# Antibody variants against the Protocadherin-16 cadherin domain

The target is a cadherin domain of human Protocadherin-16.

Target sequence: QAGSLDLQIDEEQPAGTLIGDISAGLPAGTAAPLMYFISAQEGSGVGTDLAIDEHSGVVRTARVLDREQRDRYRFTAVTPDGATVEVTVRVADINDHAPAF

Starting antibody Fv, numbered sequentially along each chain: VH: EVQLVQSGAEVKKPGASVKVSCKASGYTFTKYFIHWVRQAPGQGLEWIGGILPKIYLEKYRQKFQGRVTMTADTSTSTVYMELSSLRSEDTAVYYCARLNVSYRGGRQKVYFDVWGQGTLVTVSS VL: DVQVTQSPSSLSASVGDRVTITCRSSQSLLDDKYEPYASWYLHKPGKAPQLLIYETSTRASGVPDRFSGSGSGTDFTLTISSLQPEDFATYYCMQVIYALWTFGQGTKVEIK

Predicted structure:
Amino acid sequence: QAGSLDLQIDEEQPAGTLIGDISAGLPAGTAAPLMYFISAQEGSGVGTDLAIDEHSGVVRTARVLDREQRDRYRFTAVTPDGATVEVTVRVADINDHAPAF
Amino acid sequence: EVQLVQSGAEVKKPGASVKVSCKASGYTFTKYFIHWVRQAPGQGLEWIGGILPKIYLEKYRQKFQGRVTMTADTSTSTVYMELSSLRSEDTAVYYCARLNVSYRGGRQKVYFDVWGQGTLVTVSS
Amino acid sequence: DVQVTQSPSSLSASVGDRVTITCRSSQSLLDDKYEPYASWYLHKPGKAPQLLIYETSTRASGVPDRFSGSGSGTDFTLTISSLQPEDFATYYCMQVIYALWTFGQGTKVEIK
């Protein structure tokens, strides 16, 4: 009943940039939840820096992210039937990407 | 055999607080949300909020934000709802209810399958 | 913001009558992916509310088959095909629209 999900987003992306979908942390074949209840530690930046659509589970940036200020976000998403997904969003340095070949 | 049993009636003055308990039995207490719904005299049912005991996750209707707190004690399988700054319009019967989920059609759909017997809270000067 | 209105607010009926209660929300479907649905509850004074119907049309365990539910969109209906003495009560719908659920104001069914 517990899943985990690791997501990544480059720093310096505009607000509204897609990061991922919480449903990816649920077992395959899981009935789509009506909504997600979001729990995050006070001061974590989740409520200010991320936009989480509690109905769809879509996670986007809510502002331009700065890796030097904060390099990760953690929150728990809970479905109505009590299943949990522990979500970590890592902020990547824009210069850390290896060239694609 | 699933049961929710609530604490007894309360009489309070405006400005006071009330704390109502809801003891669960017959199921795995930590796996289900417990929600609170009230009914004022001559009125219908009004959802207040809910708590998932496993992680103490709380969600409240915006109207009650700042005046309501929900807690859970897993050792006694009991949830509590505390409502502060009471007004006469808070006079109501308060119910706890277990949130359940059906899975038909590939989607989780919610309903309240088991309710407590209700707790009358009277706020009068 | 969403309001749910039941019709009628009260009615008088005799044992054996067919009773129909409607439940209408003020808000239409916001997008095609998320269809509203309803549940129905029976409530008698001094007793816990009792689940009758969930997921619009599914009877809860132990609920007699004289109770049926139907509907879609903003409009849902509870039907009692042949009213019994124990059915005189107040009935509530609850509609679920997105992440919100809202109860109707109730329909009191009284003996004629």
């Amino acid at each position: 009943q517990a899943g985990s999900l690791d997501l990544q987003i480059d720093e310096e992306q505009p607000a509204g940039t897609l990061i991922g979908d919480i449903s990816a942390g649920l077992p395959a074949g899981t009935a789509a939840p009506l909504m997600y209840f979001i729990s995050a530690q006070e001061g974590s930046g989740v409520g200010t820096d991320l936009a989480i659509d509690e109905h769809s589970g879509v996670v986007r940036t809510a502002r331009v992210l700065d890796r030097e200020q904060r390099d990760r976000y953690r929150f728990t998403a809970v479905t109505p039937d009590g299943a949990t997904v522990e979500v970590t969003v890592r902020v990547a340095d824009i210069n850390d990407h290896a060239p694609a070949f | 055999e699933v049961q929710l049993v609530q604490s007894g009636a309360e009489v309070k003055k405006p400005g006071a607080s009330v704390k109502v308990s809801c003891k669960a039995s017959g199921y795995t207490f930590t796996k289900y949300f417990i929600h609170w719904v009230r009914q004022a005299p001559g009125q219908g049912l009004e959802w207040i909020g809910g708590i998932l005991p496993k992680i103490y996750l709380e969600k409240y209707r915006q109207k009650f934000q700042g005046r309501v707190t929900m807690t859970a004690d897993t050792s006694t399988s009991t949830v509590y709802m505390e409502l502060s700054s009471l007004r006469s319009e808070d006079t109501a019967v308060y119910y706890c209810a277990r949130l359940n989920v059906s899975y038909r059609g590939g989607r989780q759909k919610v309903y309240f399958d088991v309710w407590g017997q209700g707790t009358l809270v009277t706020v009068s000067s | 913001d969403v309001q749910v209105t039941q019709s009628p607010s009260s009615l008088s009926a005799s044992v054996g009558d067919r009773v129909t209660i409607t439940c209408r929300s003020s808000q239409s479907l916001l997008d095609d992916k998320y269809e509203p649905y309803a549940s129905w509850y029976l409530h008698k004074p001094g007793k816990a509310p009792q689940l009758l119907i969930y997921e619009t049309s599914t009877r809860a365990s132990g609920v007699p088959d004289r109770f049926s539910g139907s509907g879609s969109g903003t409009d849902f209906t509870l039907t009692i095909s042949s009213l019994q003495p124990e059915d005189f009560a107040t009935y509530y719908c609850m509609q679920v629209i997105y992440a919100l659920w809202t109860f109707g104001q109730g329909t009191k069914v009284e003996i004629k």

All structures and binding outcomes here are computed predictions about the interface, and none has been checked by experiment.

## Heavy CDR-H2 near target Gly82 and Phe37

Design 1 makes the change heavy p.Lys54Arg, where the lysine has no stable contact with the target. It is predicted to strengthen binding and becomes the current lead. The arginine hydrogen-bonds to the backbone of target Gly82, probably helped by its longer reach and broad guanidinium group. Elsewhere, light Tyr37 gains contact with target Leu34, and light Trp101 with target Phe37.

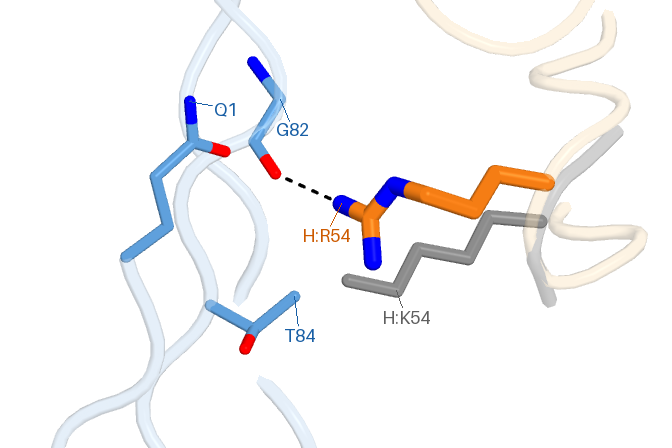
Heavy p.Lys54Arg near target Gln1, Gly82 and Thr84, with the old side chain gray, the new one orange and target residues blue. Here and below, any dashes link polar atoms that lie close in one sampled model; the text follows the consensus of the predictions, so the two can differ.

Design 2 tries heavy p.Leu57Met, replacing a leucine that lies against target Phe37, Ser39 and Val78. Predicted binding is about the same, and the current lead stands. Methionine retains only the Phe37 contact, while heavy Ile55 picks up target Val78, which may offset the loss.

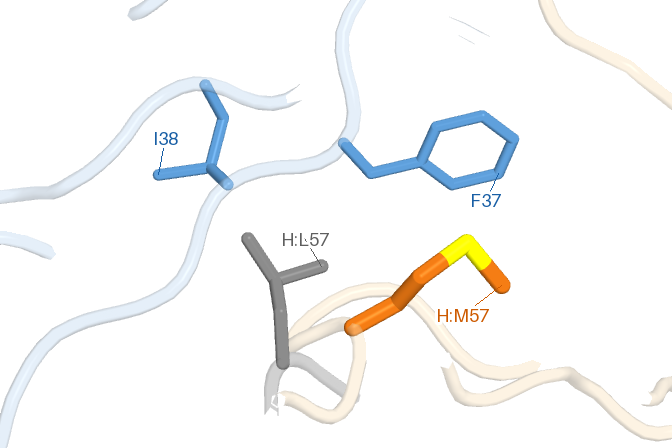
Heavy p.Leu57Met beside target Phe37 and Ile38, with the old binder overlaid on the new pose.

## CDR-H3 and neighboring loops around target Ala32 and Pro80

Design 3 introduces heavy p.Arg107Tyr, at an arginine that only grazes target Ala31 and Ala32. The change is predicted to improve binding and joins heavy Arg54 in the current lead. Tyrosine settles against target Ala32 and Leu34, a nonpolar patch that plausibly suits an aromatic ring better than a flexible, charged side chain.

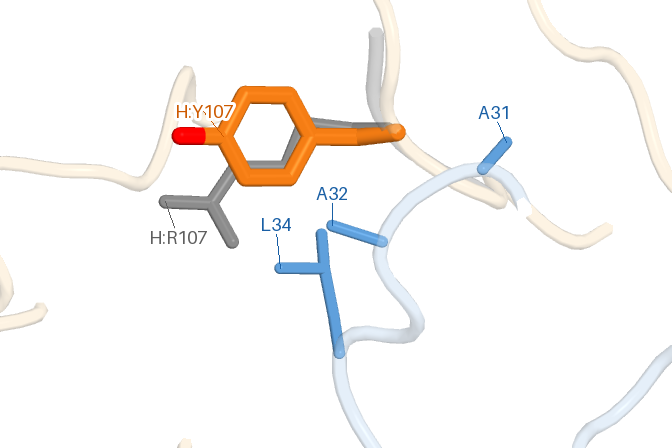
Heavy p.Arg107Tyr with target Ala31, Ala32 and Leu34.

Design 4 pairs heavy p.Val101Arg with light p.Tyr98Asn. The valine contacts target Pro80 and Asp81, and the tyrosine rests on target His55. Together they are predicted to weaken binding greatly, and neither is kept. The arginine touches Asp81 without forming a salt bridge and loses Pro80, while the asparagine hardly reaches His55. Heavy Tyr103, Tyr107 and Gln108 also lose contacts, although Gln108 gains others at target Leu34. This suggests a shifted CDR-H3, but the pair does not show which change is responsible.

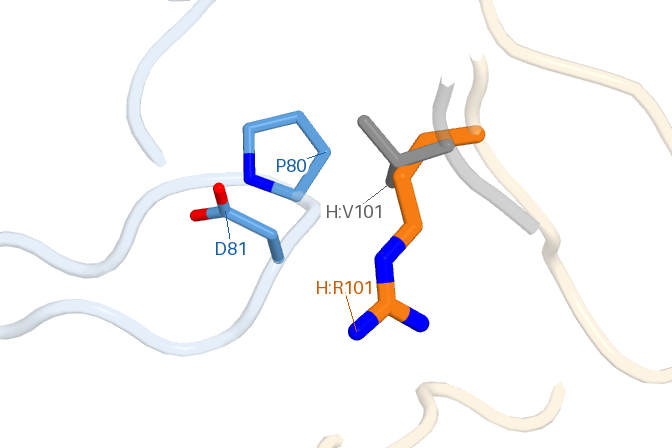
Heavy p.Val101Arg beside target Pro80 and Asp81.

Design 5 combines heavy p.Gly106Met and heavy p.Gln108His. Both original residues form main-chain hydrogen bonds with target Ala32. The glutamine also bonds to the backbone of target Ala31 and Asp81, and lies against Ala31, Ala32, Pro33 and Asp81. The combination is predicted to impair binding severely and is set aside. No reliable bound arrangement emerges, so new contacts cannot be read. Replacing glycine could restrict the loop's shape, and histidine could disrupt the hydrogen bonds.

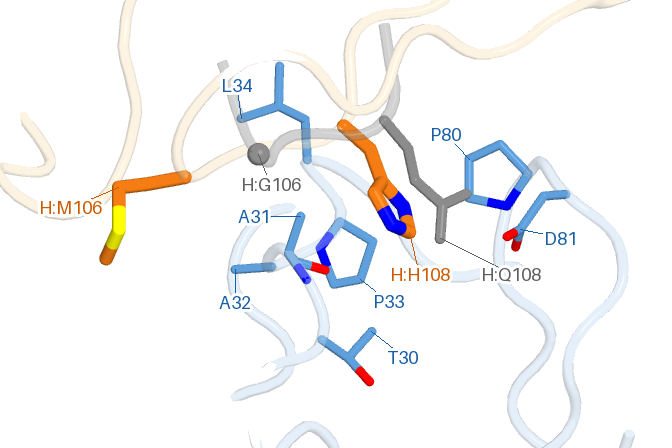
Heavy p.Gly106Met and p.Gln108His with target Thr30 through Leu34, Pro80 and Asp81.

Design 6 carries heavy p.Phe33Ile in CDR-H1, where the phenylalanine spans target Phe37, Val78 and Pro80. This is predicted to weaken binding sharply, so phenylalanine stays. Isoleucine reaches Phe37 and Pro80 but misses Val78. Hydrophobic character alone seems insufficient on this patch, which probably needs the breadth of a flat ring.

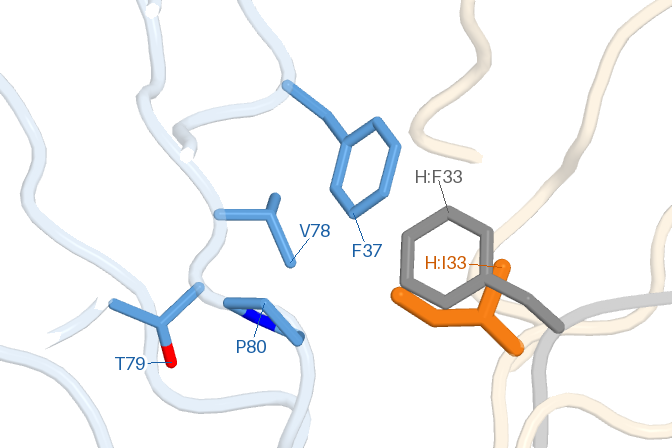
Heavy p.Phe33Ile with target Phe37, Val78, Thr79 and Pro80.

Design 7 makes heavy p.Tyr103Phe, removing the hydroxyl from a tyrosine that touches target Ala31 and Asp81 and hydrogen-bonds to the latter. It is predicted to impair binding greatly and is dropped. The ring keeps its packing but loses the hydrogen bond, and heavy Gln108 loses its bonds to the backbone of target Ala31 and Asp81. The cost may therefore involve the surrounding polar network.

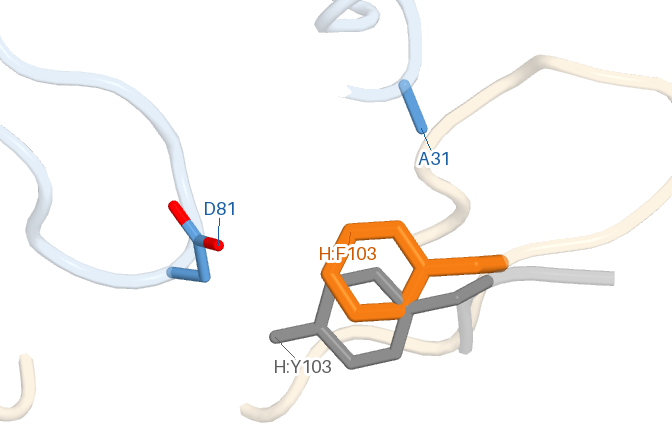
Heavy p.Tyr103Phe beside target Ala31 and Asp81.

Design 8 tests heavy p.Gln108His alone, at the glutamine that links the target's Ala31 to Pro33 stretch with Asp81. The change is predicted to weaken binding substantially, and the current lead is unaltered. Histidine preserves the packing along that stretch and the main-chain bond to Ala32, but loses the bond to Ala31 and all contact with Asp81. Its rigid ring probably cannot place hydrogen-bonding groups where the amide does. A large loss like that of design 5 thus needs no change at heavy Gly106.

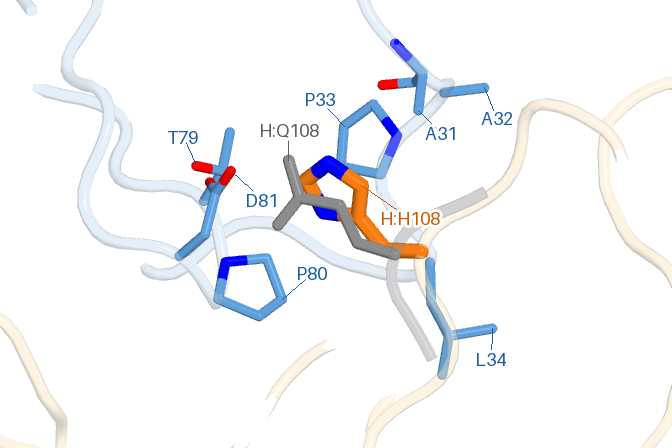
Heavy p.Gln108His with target Ala31 through Leu34 and Thr79 through Asp81.

## Light CDR-L1 at target His55

Design 9 brings in light p.Leu29His, where the leucine leans on target His55. Predicted binding is essentially unchanged, and leucine is retained. The new histidine finds no lasting partner on the target, while heavy Ile55 gains contact with target Val78. The leucine's contact appears to contribute little, or to be easily compensated.

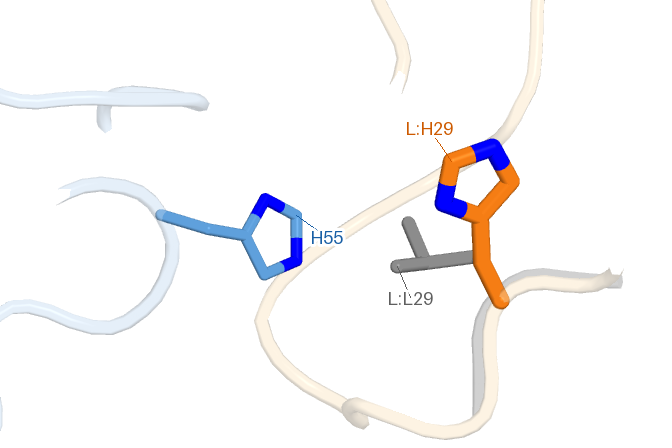
Light p.Leu29His near target His55.

## The heavy chain between target Ala31 and Asp81

Design 10 makes heavy p.Val110Met, at a valine that sits against target Pro80. It is predicted to impair binding by a wide margin and is not carried forward. Methionine touches both target Leu34 and Pro80, and the light chain gains contacts too. However, heavy Gln108 loses its packing and hydrogen bond at target Ala31, and heavy Tyr103 its packing at target Asp81. The longer side chain likely displaces neighbors whose contacts matter more than those added.

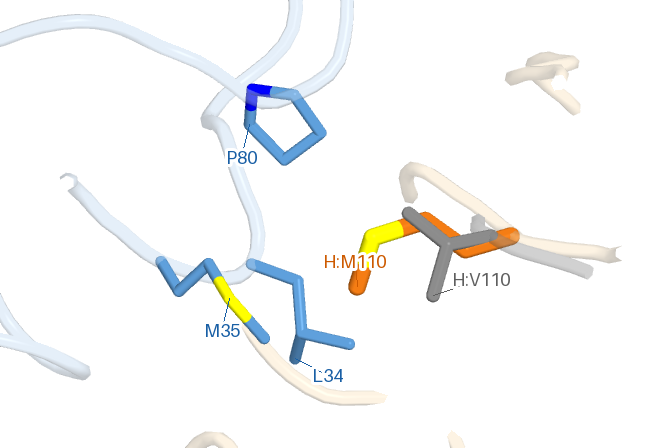
Heavy p.Val110Met with target Leu34, Met35 and Pro80.

Design 11, heavy p.Gln108Asn, shortens the side chain that bonds to the backbone of target Ala31 and Asp81. This is predicted to weaken binding severely, so glutamine remains. The antibody can no longer be placed on the target with confidence. Because asparagine keeps the amide and lacks only a methylene, reach seems to matter here as well as chemistry.

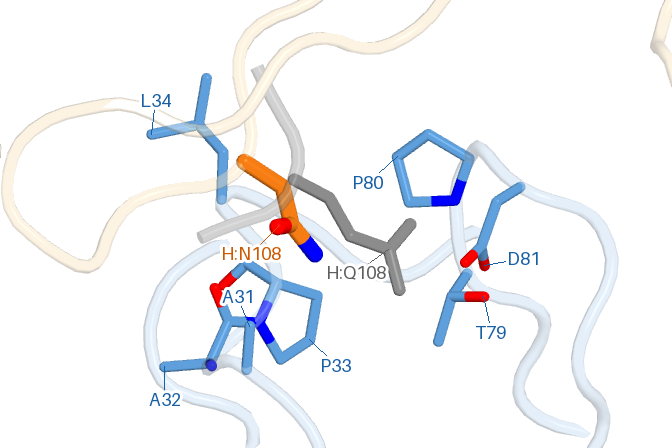
Heavy p.Gln108Asn with target Ala31 through Leu34 and Thr79 through Asp81.

Design 12 applies heavy p.Val101Ala to the valine resting on target Pro80 and Asp81. The change is predicted to impair binding sharply and is left out. Alanine keeps Asp81 but loses Pro80. As in design 4, heavy Tyr103 and Tyr107 lose packing, and heavy Gln108 trades its hydrogen bond to target Ala31 for one to Leu34. Seeing this pattern with both a larger and a smaller residue suggests that valine's fit against Pro80 helps position the loop.

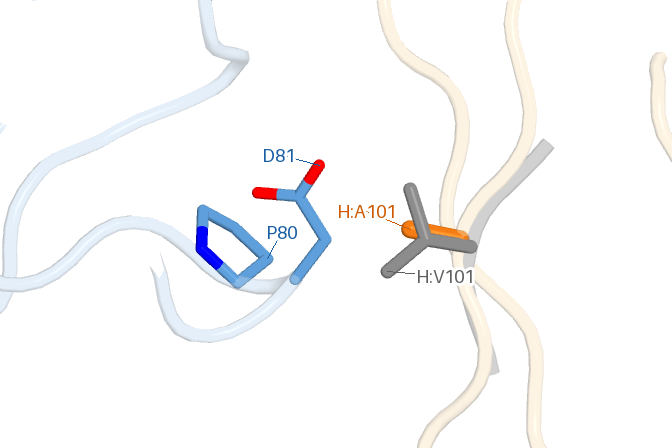
Heavy p.Val101Ala beside target Pro80 and Asp81.

Design 13 introduces heavy p.Tyr103Ser, replacing the ring that contacts target Ala31 and Asp81 and whose hydroxyl bonds to Asp81. Predicted binding stays about level, and the current lead keeps tyrosine. Serine merely brushes Ala31, so the bond to Asp81 is dispensable and its loss alone cannot explain design 7. A ring without a hydroxyl may sit poorly beside the carboxylate, whereas serine leaves room for water, but the contacts do not settle this.

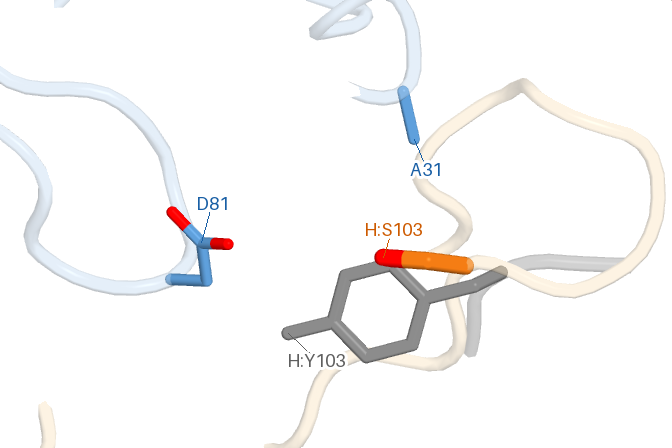
Heavy p.Tyr103Ser beside target Ala31 and Asp81.

Design 14 joins heavy p.Phe33Val to heavy p.Gln108Tyr. The phenylalanine covers target Phe37, Val78 and Pro80, while the glutamine contacts target Ala31 through Pro33 and Asp81. The pair is predicted to weaken binding greatly, and both changes are discarded. The modelled complex is too uncertain to interpret. The result agrees with the sensitivity already seen at each position, although their shares cannot be separated.

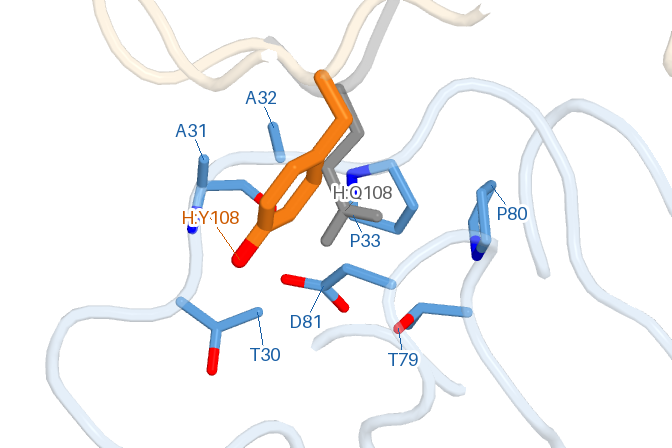
Heavy p.Gln108Tyr with target Thr30 through Pro33 and Thr79 through Asp81, the variant overlaid on the earlier design's pose.

## CDR-H2 and CDR-L3 along target Phe37, Val78 and Asp53 to His55

Design 15 combines heavy p.Leu57Ala with light p.Tyr98Asp. The leucine touches target Phe37, Ser39 and Val78, and the tyrosine lies against target His55. Together they are predicted to improve binding, and both enter the current lead.

Their own contacts do not explain the gain: alanine keeps only Val78, and aspartate sits near the like charge of target Asp53. Elsewhere, heavy Lys59 gains contact with target Met35, and light Lys33 forms a salt bridge with target Asp21 and a hydrogen bond to the backbone of target Ser56. Smaller side chains may let the antibody settle differently, but neither change can be credited alone.

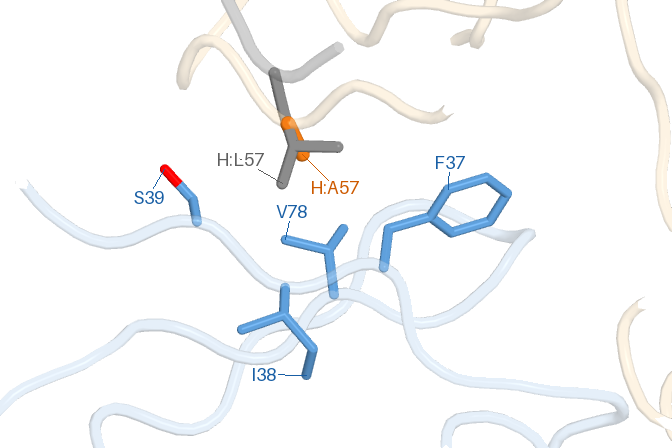
Heavy p.Leu57Ala with target Phe37, Ile38, Ser39 and Val78.

Design 16 makes heavy p.Ile55Leu and heavy p.Glu58Arg. The isoleucine contacts target Val78 and Thr84, while the glutamate only skims target Phe37 and Ile38. Predicted binding scarcely moves, and neither change is adopted. Leucine retains Val78, arginine makes no persistent contact, and heavy His35 loses target Phe37. The tolerated charge reversal suggests that heavy position 58 is peripheral.

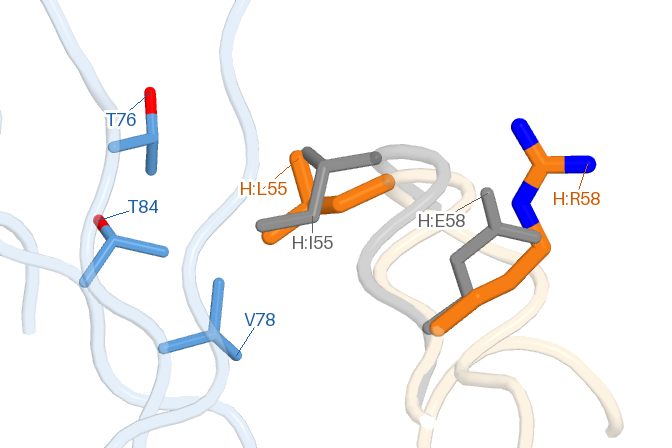
Heavy p.Ile55Leu and p.Glu58Arg with target Thr76, Val78 and Thr84.

Design 17 pairs heavy p.Ile55Gln with heavy p.Tyr56Gln, replacing the isoleucine on target Val78 and Thr84 and a tyrosine in marginal contact with target Ser39. This is predicted to impair binding substantially, and the current lead holds. Heavy Gln55 keeps the isoleucine's contacts and adds a bond from its backbone to Ser39, while heavy Gln56 stays marginal. Contacts lapse between heavy Val110 and target Leu34, and between light Leu29 and target His55, as does the bond from light Lys33 to target Ser56. A polar amide against Val78 may be costly, though the tyrosine could also support the loop.

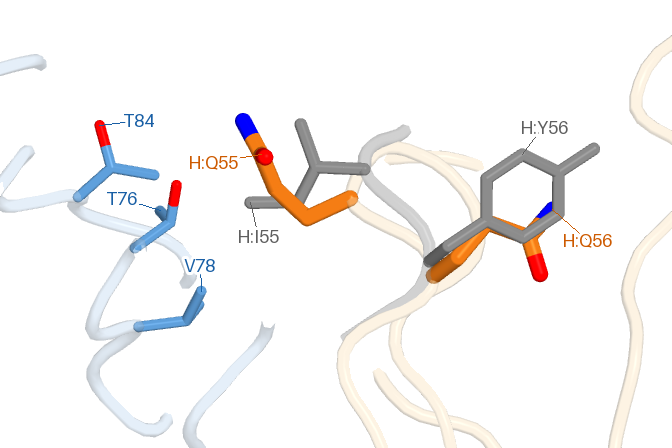
Heavy p.Ile55Gln and p.Tyr56Gln with target Thr76, Val78 and Thr84.

Design 18 carries heavy p.Lys59Trp. The lysine runs along target Met35 and Phe37 and forms a salt bridge with target Glu54. The change is predicted to weaken binding and is not kept. Tryptophan contacts only Phe37, and its ring apparently cannot make up for the lost charge pairing and Met35 contact.

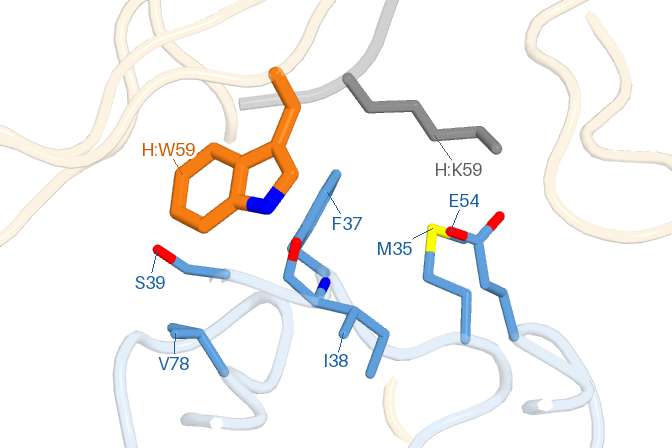
Heavy p.Lys59Trp with target residues including Met35, Phe37 and Glu54.

## The whole interface

Design 15 is the best of the series. It carries heavy p.Lys54Arg, p.Leu57Ala and p.Arg107Tyr with light p.Tyr98Asp. This set is predicted to strengthen binding greatly over the start, and the interface is modelled with confidence.

Its sequence: VH: EVQLVQSGAEVKKPGASVKVSCKASGYTFTKYFIHWVRQAPGQGLEWIGGILPRIYAEKYRQKFQGRVTMTADTSTSTVYMELSSLRSEDTAVYYCARLNVSYRGGYQKVYFDVWGQGTLVTVSS VL: DVQVTQSPSSLSASVGDRVTITCRSSQSLLDDKYEPYASWYLHKPGKAPQLLIYETSTRASGVPDRFSGSGSGTDFTLTISSLQPEDFATYYCMQVIDALWTFGQGTKVEIK

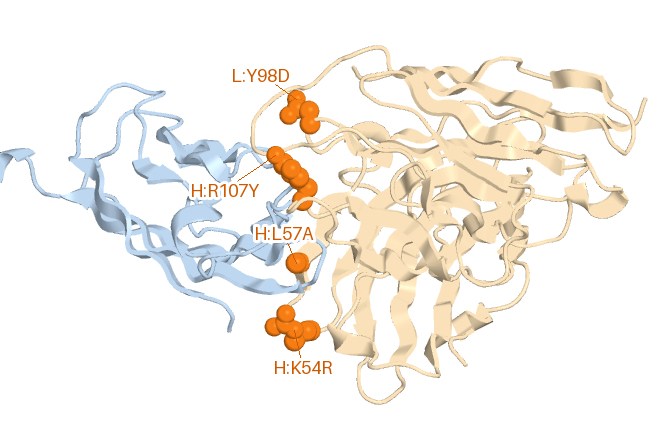
The whole complex, with the target pale blue, the antibody pale orange and side chains that differ from the start as orange spheres.

The predictions favor a binder whose CDR-H3 fits closely between the target's Ala31 to Leu34 loop and its Pro80 and Asp81. Heavy position 108 needs the length and amide of glutamine, with heavy Gly106 adding a main-chain bond to target Ala32. Compact valines suit heavy 101 and 110, and tyrosine is preferred to arginine at heavy 107. Heavy 103 accepts tyrosine or serine, but phenylalanine fares poorly.

On the target's Phe37 and Val78 patch, the predictions favor an aromatic ring at heavy 33 and, less certainly, an aliphatic residue at heavy 55. Around it, arginine at heavy 54 reaches the backbone of target Gly82, and lysine at heavy 59 pairs with target Glu54. Heavy Ala57 and light Asp98 are supported only as a pair, while heavy 57, heavy 58 and light 29 show some latitude.

The changes to avoid are resizing the CDR-H3 valines, replacing heavy Gln108, removing the ring at heavy 33 and trading the charge at heavy 59 for bulk. Added contacts are not enough to improve predicted binding when CDR-H3 loses its hold on the target's backbone.